Target, DUF465 domain-containing protein: MSHTPHELAADFPEYAEKIQALKLSDAHFAKLSEAYHEVNRQVHRAETDVEPTGDAEIEALRRERVRLKDELFAILSK

Starting antibody Fv, numbered sequentially along its heavy (H:) and light (L:) chains: VH: EVKLLESGGGLVQPGGSQKLSCAASGFTLIEYWMSWVRQAPGKGLEWIGEILSVTGLLNYTPSLKDKFIISRDNAKNTLYLQMSKVRSEDTALYYCAREDGRKLDYWGQGTTLTVSS VL: DIVMTQAAFSNPVTLGTSASISCRSSKSVLGSDGNTYLYWYLQKPGQSPQLLIYQLSNRFSGVPDRFSSSGSGTDFTLRISRVEAEDVGVYYCAQLYDTPYTFGGGTKLEIK

All structures were computed, and each change was judged by a predicted score for the interface, not by measurement.

## Candidate 1

H:Thr28Pro left the score about level with the starting design, which remained the running best. Neither residue at this CDR-H1 position made steady contact with the target.

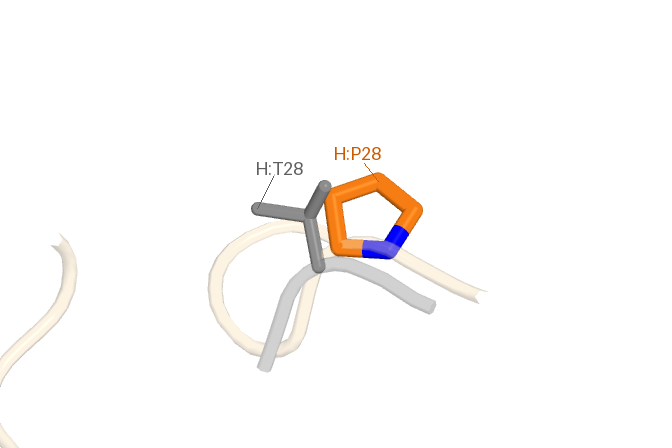
H:Thr28Pro, with no target residue near enough to draw; close-ups show old side chains in gray, new ones in orange and target residues in blue. Only one of the repeated predictions is pictured each time, with dashes for its possible hydrogen bonds; a bond that most other predictions lack is treated as absent in the text.

## Candidate 2

H:Glu50Leu was predicted to impair binding severely. The CDR-H2 glutamate had formed a salt bridge with target Lys31, and with leucine the complex could not be modelled reliably. Removing the lysine's charged partner was the likely cause.

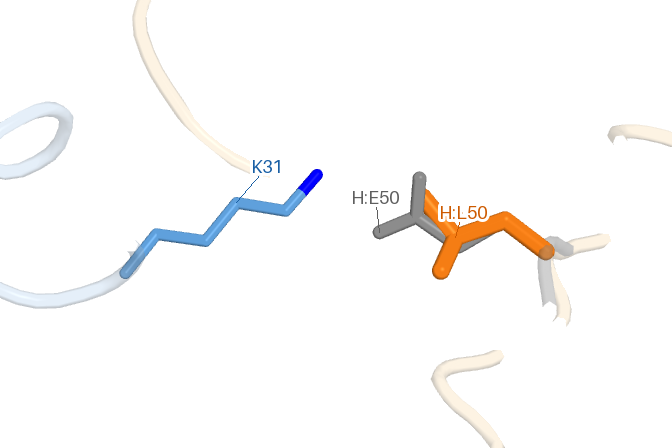
H:Glu50Leu, laid onto the earlier pose, with target Lys31.

## Candidate 3

H:Trp33Gln was far inferior by the score. The CDR-H1 tryptophan had rested against target Lys31, and glutamine left the binder's placement uncertain. A broad ring can cover a lysine's hydrocarbon stem, which the smaller, polar glutamine probably could not.

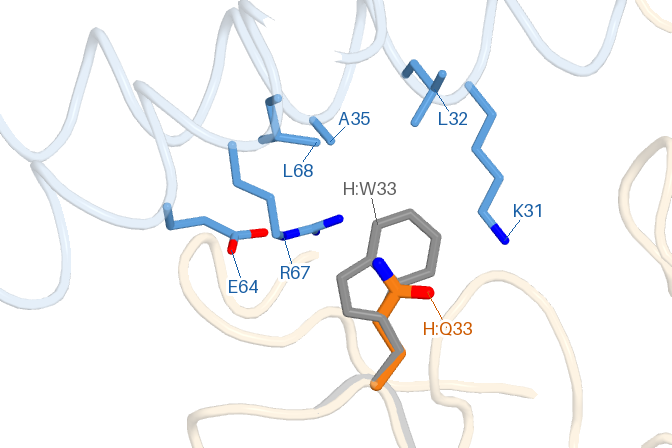
H:Trp33Gln, laid onto the earlier pose, with target Lys31, Ala35, Glu64 and neighbours.

## Candidate 4

H:Arg102Gly was predicted to improve binding and became the running best. The CDR-H3 arginine had leaned on target His28, whereas glycine made no lasting contact. Removing bulk and positive charge near target Lys31 may have helped, though the contacts alone did not explain the gain.

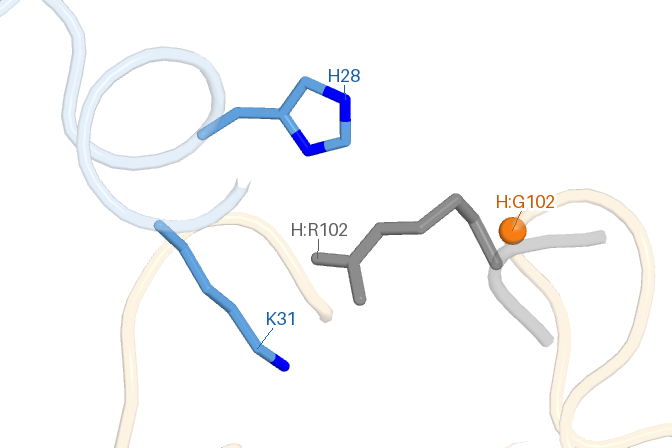
H:Arg102Gly with target His28 and Lys31.

## Candidate 5

With L:Tyr101Trp, the score hardly moved, and tyrosine stayed. This CDR-L3 replacement traded a hydrogen bond to target Lys31 for packing against it, suggesting that either aromatic residue could serve.

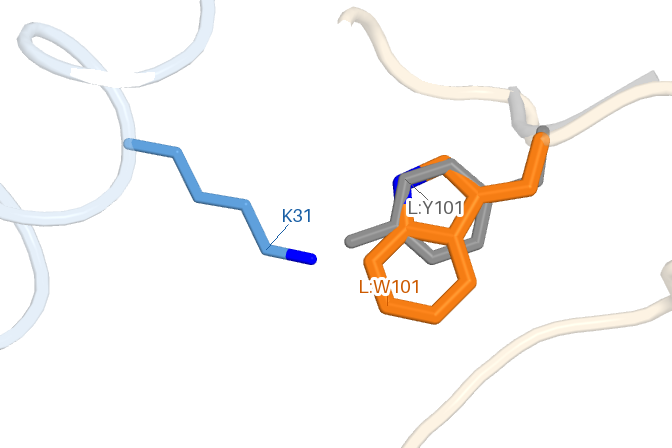
L:Tyr101Trp with target Lys31.

## Candidate 6

L:Asp33Glu was superior by the score and joined H:Arg102Gly in the running best. In CDR-L1, aspartate had packed against target Ile75, and the longer glutamate also reached target Lys78. That reach apparently outweighed a nearby like charge on target Asp26 and the loss of contact between H:Leu52 and target Ala35.

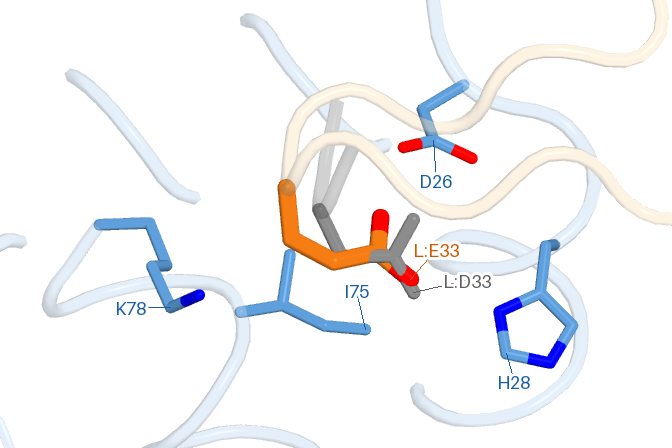
L:Asp33Glu with target Asp26, His28, Ile75 and Lys78.

## Candidate 7

Predicted binding weakened with H:Thr55Asn, which was dropped. The CDR-H2 threonine had packed against target Glu38, Val39 and Gln42. Asparagine kept the backbone hydrogen bond to Gln42 but packed only against Glu38 and Val39. Threonine's branched shape seemed to fit this helical surface better.

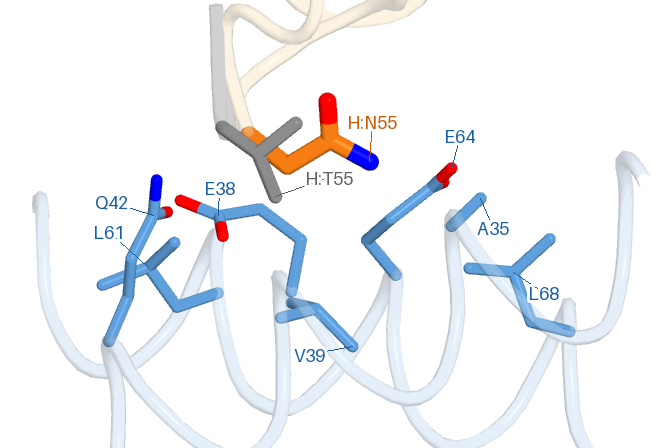
H:Thr55Asn with target Glu38, Val39, Gln42 and neighbours.

## Candidate 8

H:Val54Lys proved far inferior by the score. The CDR-H2 valine had sat against target Ala60, Leu61 and Glu64. Lysine formed a salt bridge with Glu64 but lost Ala60. H:Trp33 and H:Ser53 also lost hydrogen bonds to Glu64, and H:Glu31 lost its salt bridge to target Arg63. A long, charged side chain probably disrupted a site suited to a compact, nonpolar one.

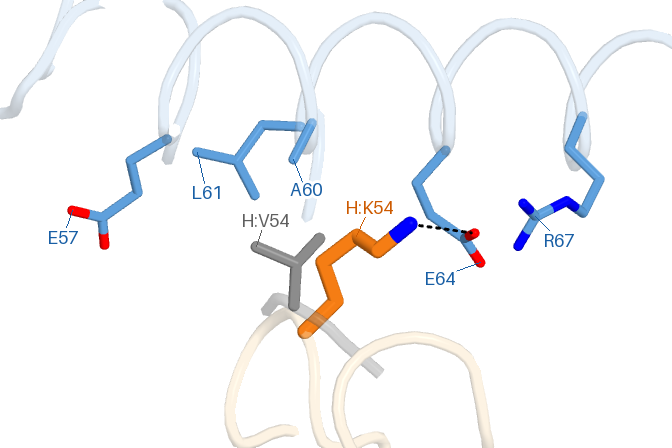
H:Val54Lys with target Ala60, Leu61, Glu64 and neighbours.

## Candidate 9

L:Gly31Ser was predicted to impair binding sharply. The CDR-L1 glycine had only grazed target Asp26, and serine brushed target His28 as well. Meanwhile, the backbone hydrogen bond between L:Tyr97 and His28 disappeared. The loop may have needed glycine's small size or conformational freedom.

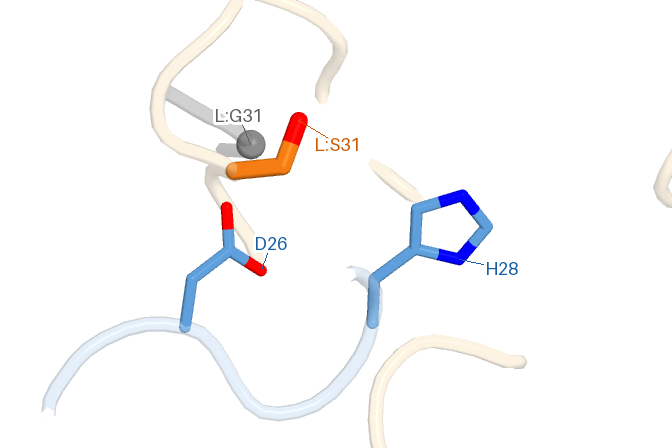
L:Gly31Ser with target Asp26 and His28.

## Candidate 10

L:Ser32Arg was inferior to the running best by the score. The CDR-L1 serine had hydrogen-bonded to target Asp26 through both backbone and side chain. Arginine kept the backbone bond and packed against target Leu22 and Asp26, but formed no salt bridge. Its new contacts apparently did not make up for serine's short polar link.

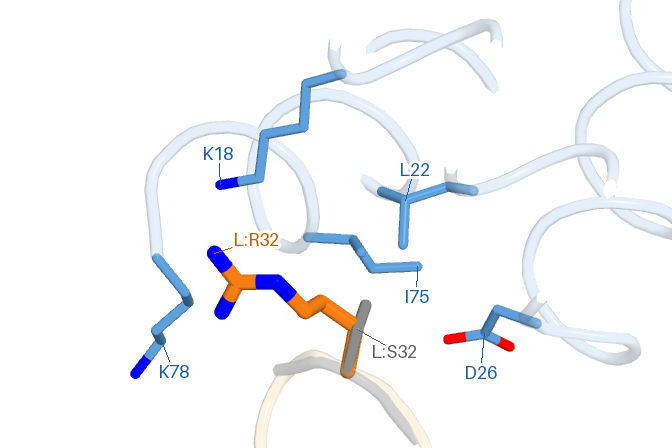
L:Ser32Arg with target Leu22, Asp26 and neighbours.

## Candidate 11

L:Asp98Lys made no appreciable difference to predicted binding and was not kept. Both residues lay against target Ala27, so charge seemed to matter little at this CDR-L3 position.

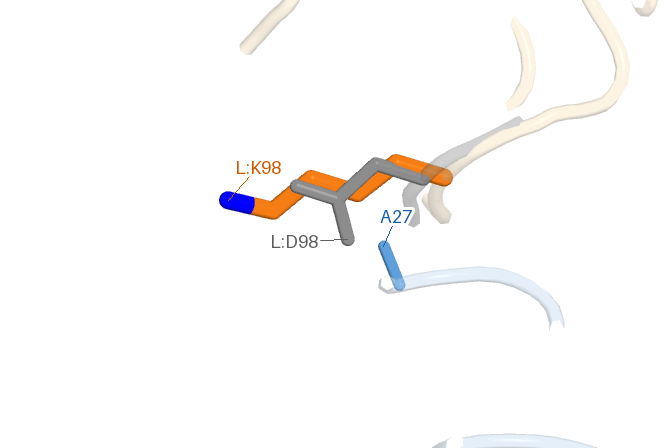
L:Asp98Lys with target Ala27.

## Candidate 12

L:Tyr97Phe roughly tied the running best, which kept its tyrosine. Without the hydroxyl, this CDR-L3 residue lost hydrogen bonds to target Asp26 and the backbone of target Ala27. It still packed along Asp26, Ala27 and His28 and kept its backbone bond to His28, so the hydroxyl appeared dispensable.

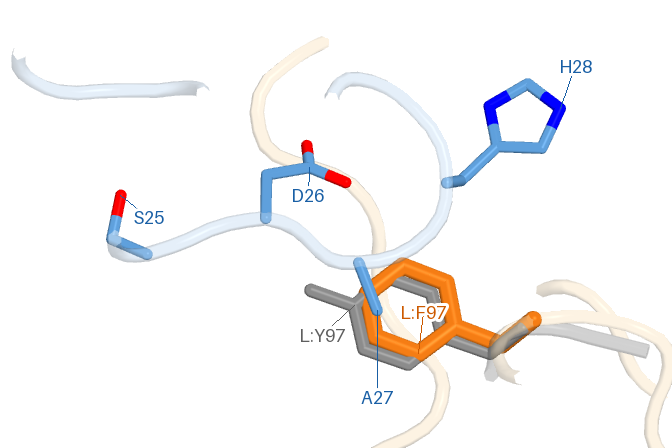
L:Tyr97Phe with target Ser25, Asp26, Ala27 and His28.

## Candidate 13

For L:Tyr97Pro, the prediction was a large loss of binding. Of tyrosine's contacts, only packing against target His28 survived, and H:Glu31 also lost its salt bridge to target Arg63. Proline lacks an aromatic ring and a backbone NH, and it constrains the loop. Given the phenylalanine result, these differences probably mattered more than the missing hydroxyl.

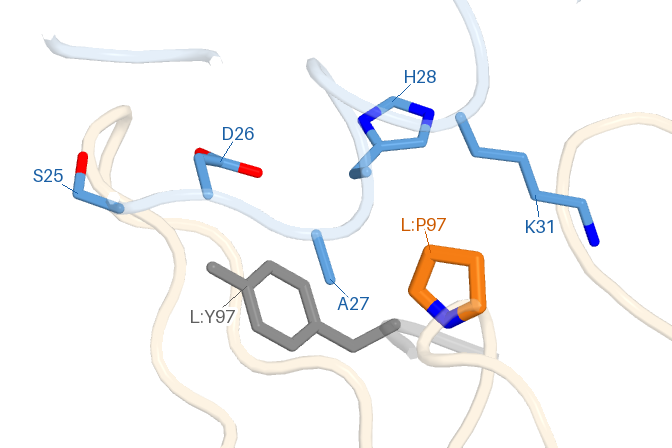
L:Tyr97Pro with target Asp26, Ala27, His28 and neighbours.

## Candidate 14

H:Leu58Thr was superior by the score and was added to the running best. Neither residue at this CDR-H2 position touched the target consistently, so the effect was presumably indirect. H:Ile30 gained packing against target Ala60, and H:Glu31 gained a salt bridge and a backbone hydrogen bond to target Arg67. In exchange, H:Trp33 and H:Ser53 lost their hydrogen bonds to target Glu64, and L:Thr99 lost contact with target Lys31.

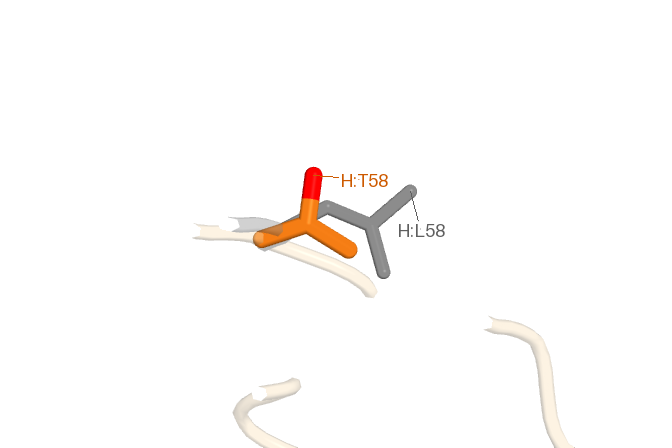
H:Leu58Thr, with no target residue near enough to draw.

## Candidate 15

The score was essentially unchanged by H:Leu57Trp, so leucine remained. It had covered target Glu34, Ala35 and Glu38 from CDR-H2. Tryptophan extended that packing to target Lys31, but H:Glu99 lost its salt bridge to the same lysine. The two changes may have cancelled.

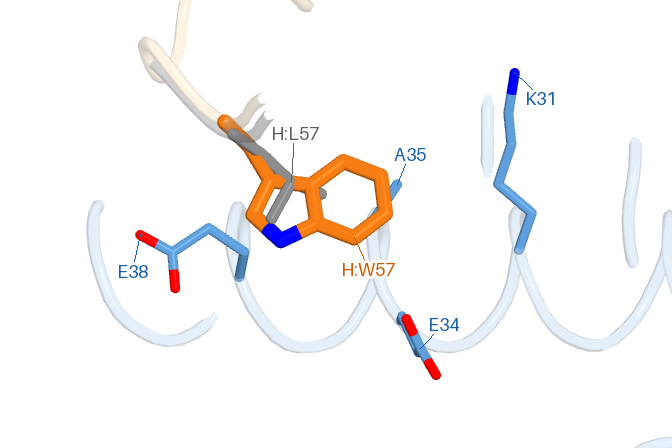
H:Leu57Trp with target Lys31, Glu34, Ala35 and Glu38.

## Candidate 16

L:Ser32Tyr was about even with the running best and was not adopted. Tyrosine gave up serine's side-chain bond to target Asp26 but kept the backbone one. It packed against target Lys18, Leu22 and Lys78 and hydrogen-bonded to Lys18 and the Lys78 backbone. Elsewhere, L:Tyr97 lost hydrogen bonds to target Asp26 and His28, and H:Glu31 lost its backbone bond to target Arg67. Tyrosine's wider contacts may have offset these losses, whereas arginine's positive charge may have sat poorly near the lysines.

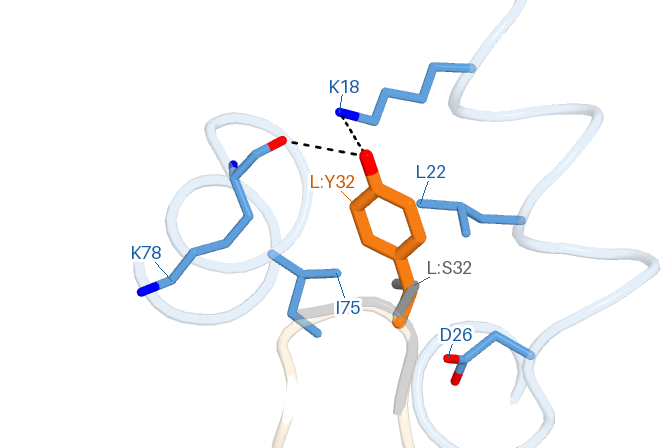
L:Ser32Tyr with target Lys18, Leu22, Asp26, Ile75 and Lys78.

## Candidate 17

L:Asp98Gln left predicted binding much as it was, and aspartate stayed. Glutamine kept the contact with target Ala27, although H:Glu31 lost its backbone bond to target Arg67. Acidic, basic and neutral residues had thus fared alike here.

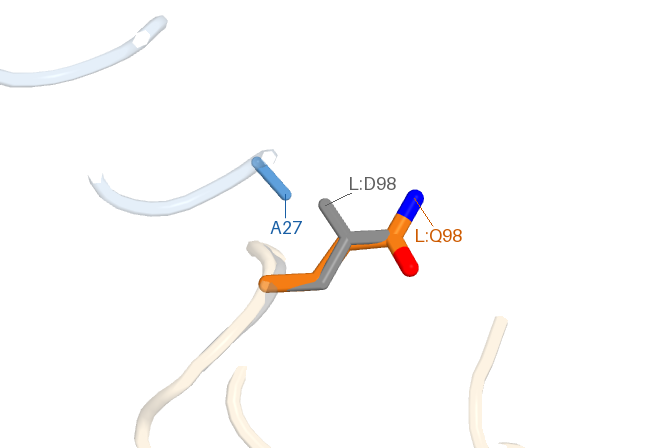
L:Asp98Gln with target Ala27.

## Candidate 18

H:Thr55Ser was predicted to impair binding and was set aside. Serine kept the backbone hydrogen bond to target Gln42 but none of threonine's packing against target Glu38, Val39 and Gln42. H:Glu31 also lost its links to target Arg67. As with asparagine, the backbone bond survived while packing shrank, which pointed to a role for threonine's methyl group.

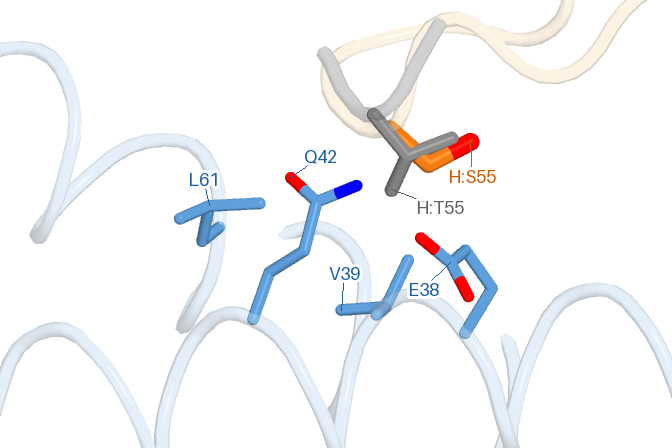
H:Thr55Ser with target Glu38, Val39, Gln42 and Leu61.

## The final design

The best design overall was candidate 14, carrying H:Arg102Gly, L:Asp33Glu and H:Leu58Thr. It was far superior to the start by the score, and its interface was predicted with confidence.

Final sequence: VH: EVKLLESGGGLVQPGGSQKLSCAASGFTLIEYWMSWVRQAPGKGLEWIGEILSVTGLTNYTPSLKDKFIISRDNAKNTLYLQMSKVRSEDTALYYCAREDGGKLDYWGQGTTLTVSS VL: DIVMTQAAFSNPVTLGTSASISCRSSKSVLGSEGNTYLYWYLQKPGQSPQLLIYQLSNRFSGVPDRFSSSGSGTDFTLRISRVEAEDVGVYYCAQLYDTPYTFGGGTKLEIK

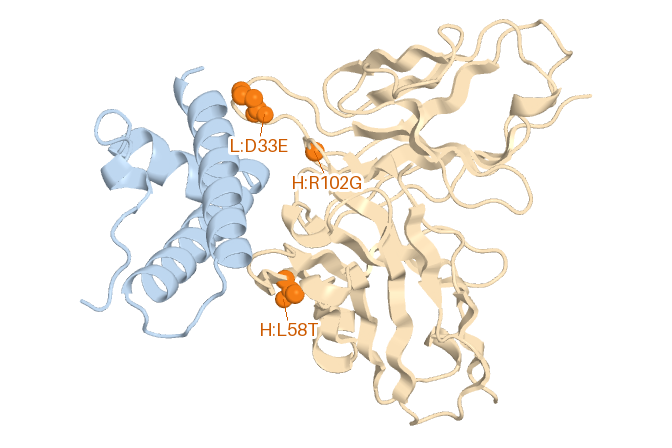
The final complex, with the target pale blue, the binder pale orange and side chains differing from the start as orange spheres.

## What the predictions favored

Around target Lys31, the predictions favored acidic and aromatic partners. H:Glu50 and H:Trp33 appeared critical, with H:Glu99 adding a salt bridge and L:101 accepting tyrosine or tryptophan.

On the target's helices, they favored compact side chains: nonpolar H:Val54 against Ala60, Leu61 and Glu64, and branched H:Thr55 against Glu38, Val39 and Gln42. Leucine or tryptophan at H:57 covered target Glu34, Ala35 and Glu38, while acidic H:Glu31 paired with target Arg63 and Arg67.

Along target Asp26 to His28, they favored an aromatic ring at L:97, glycine at L:31, and serine or tyrosine at L:32. Glutamate was preferred to aspartate at L:33, reaching target Ile75 and Lys78, while L:98 tolerated varied charge. Glycine at H:102 and threonine at H:58 helped without steady contacts of their own.

The predictions argued against stripping the acid from H:50 or the ring from H:33, and against lysine at H:54, asparagine or serine at H:55, serine at L:31, arginine at L:32 and proline at L:97. Added contacts, even a salt bridge, did not reliably improve predicted binding when existing ones were disturbed.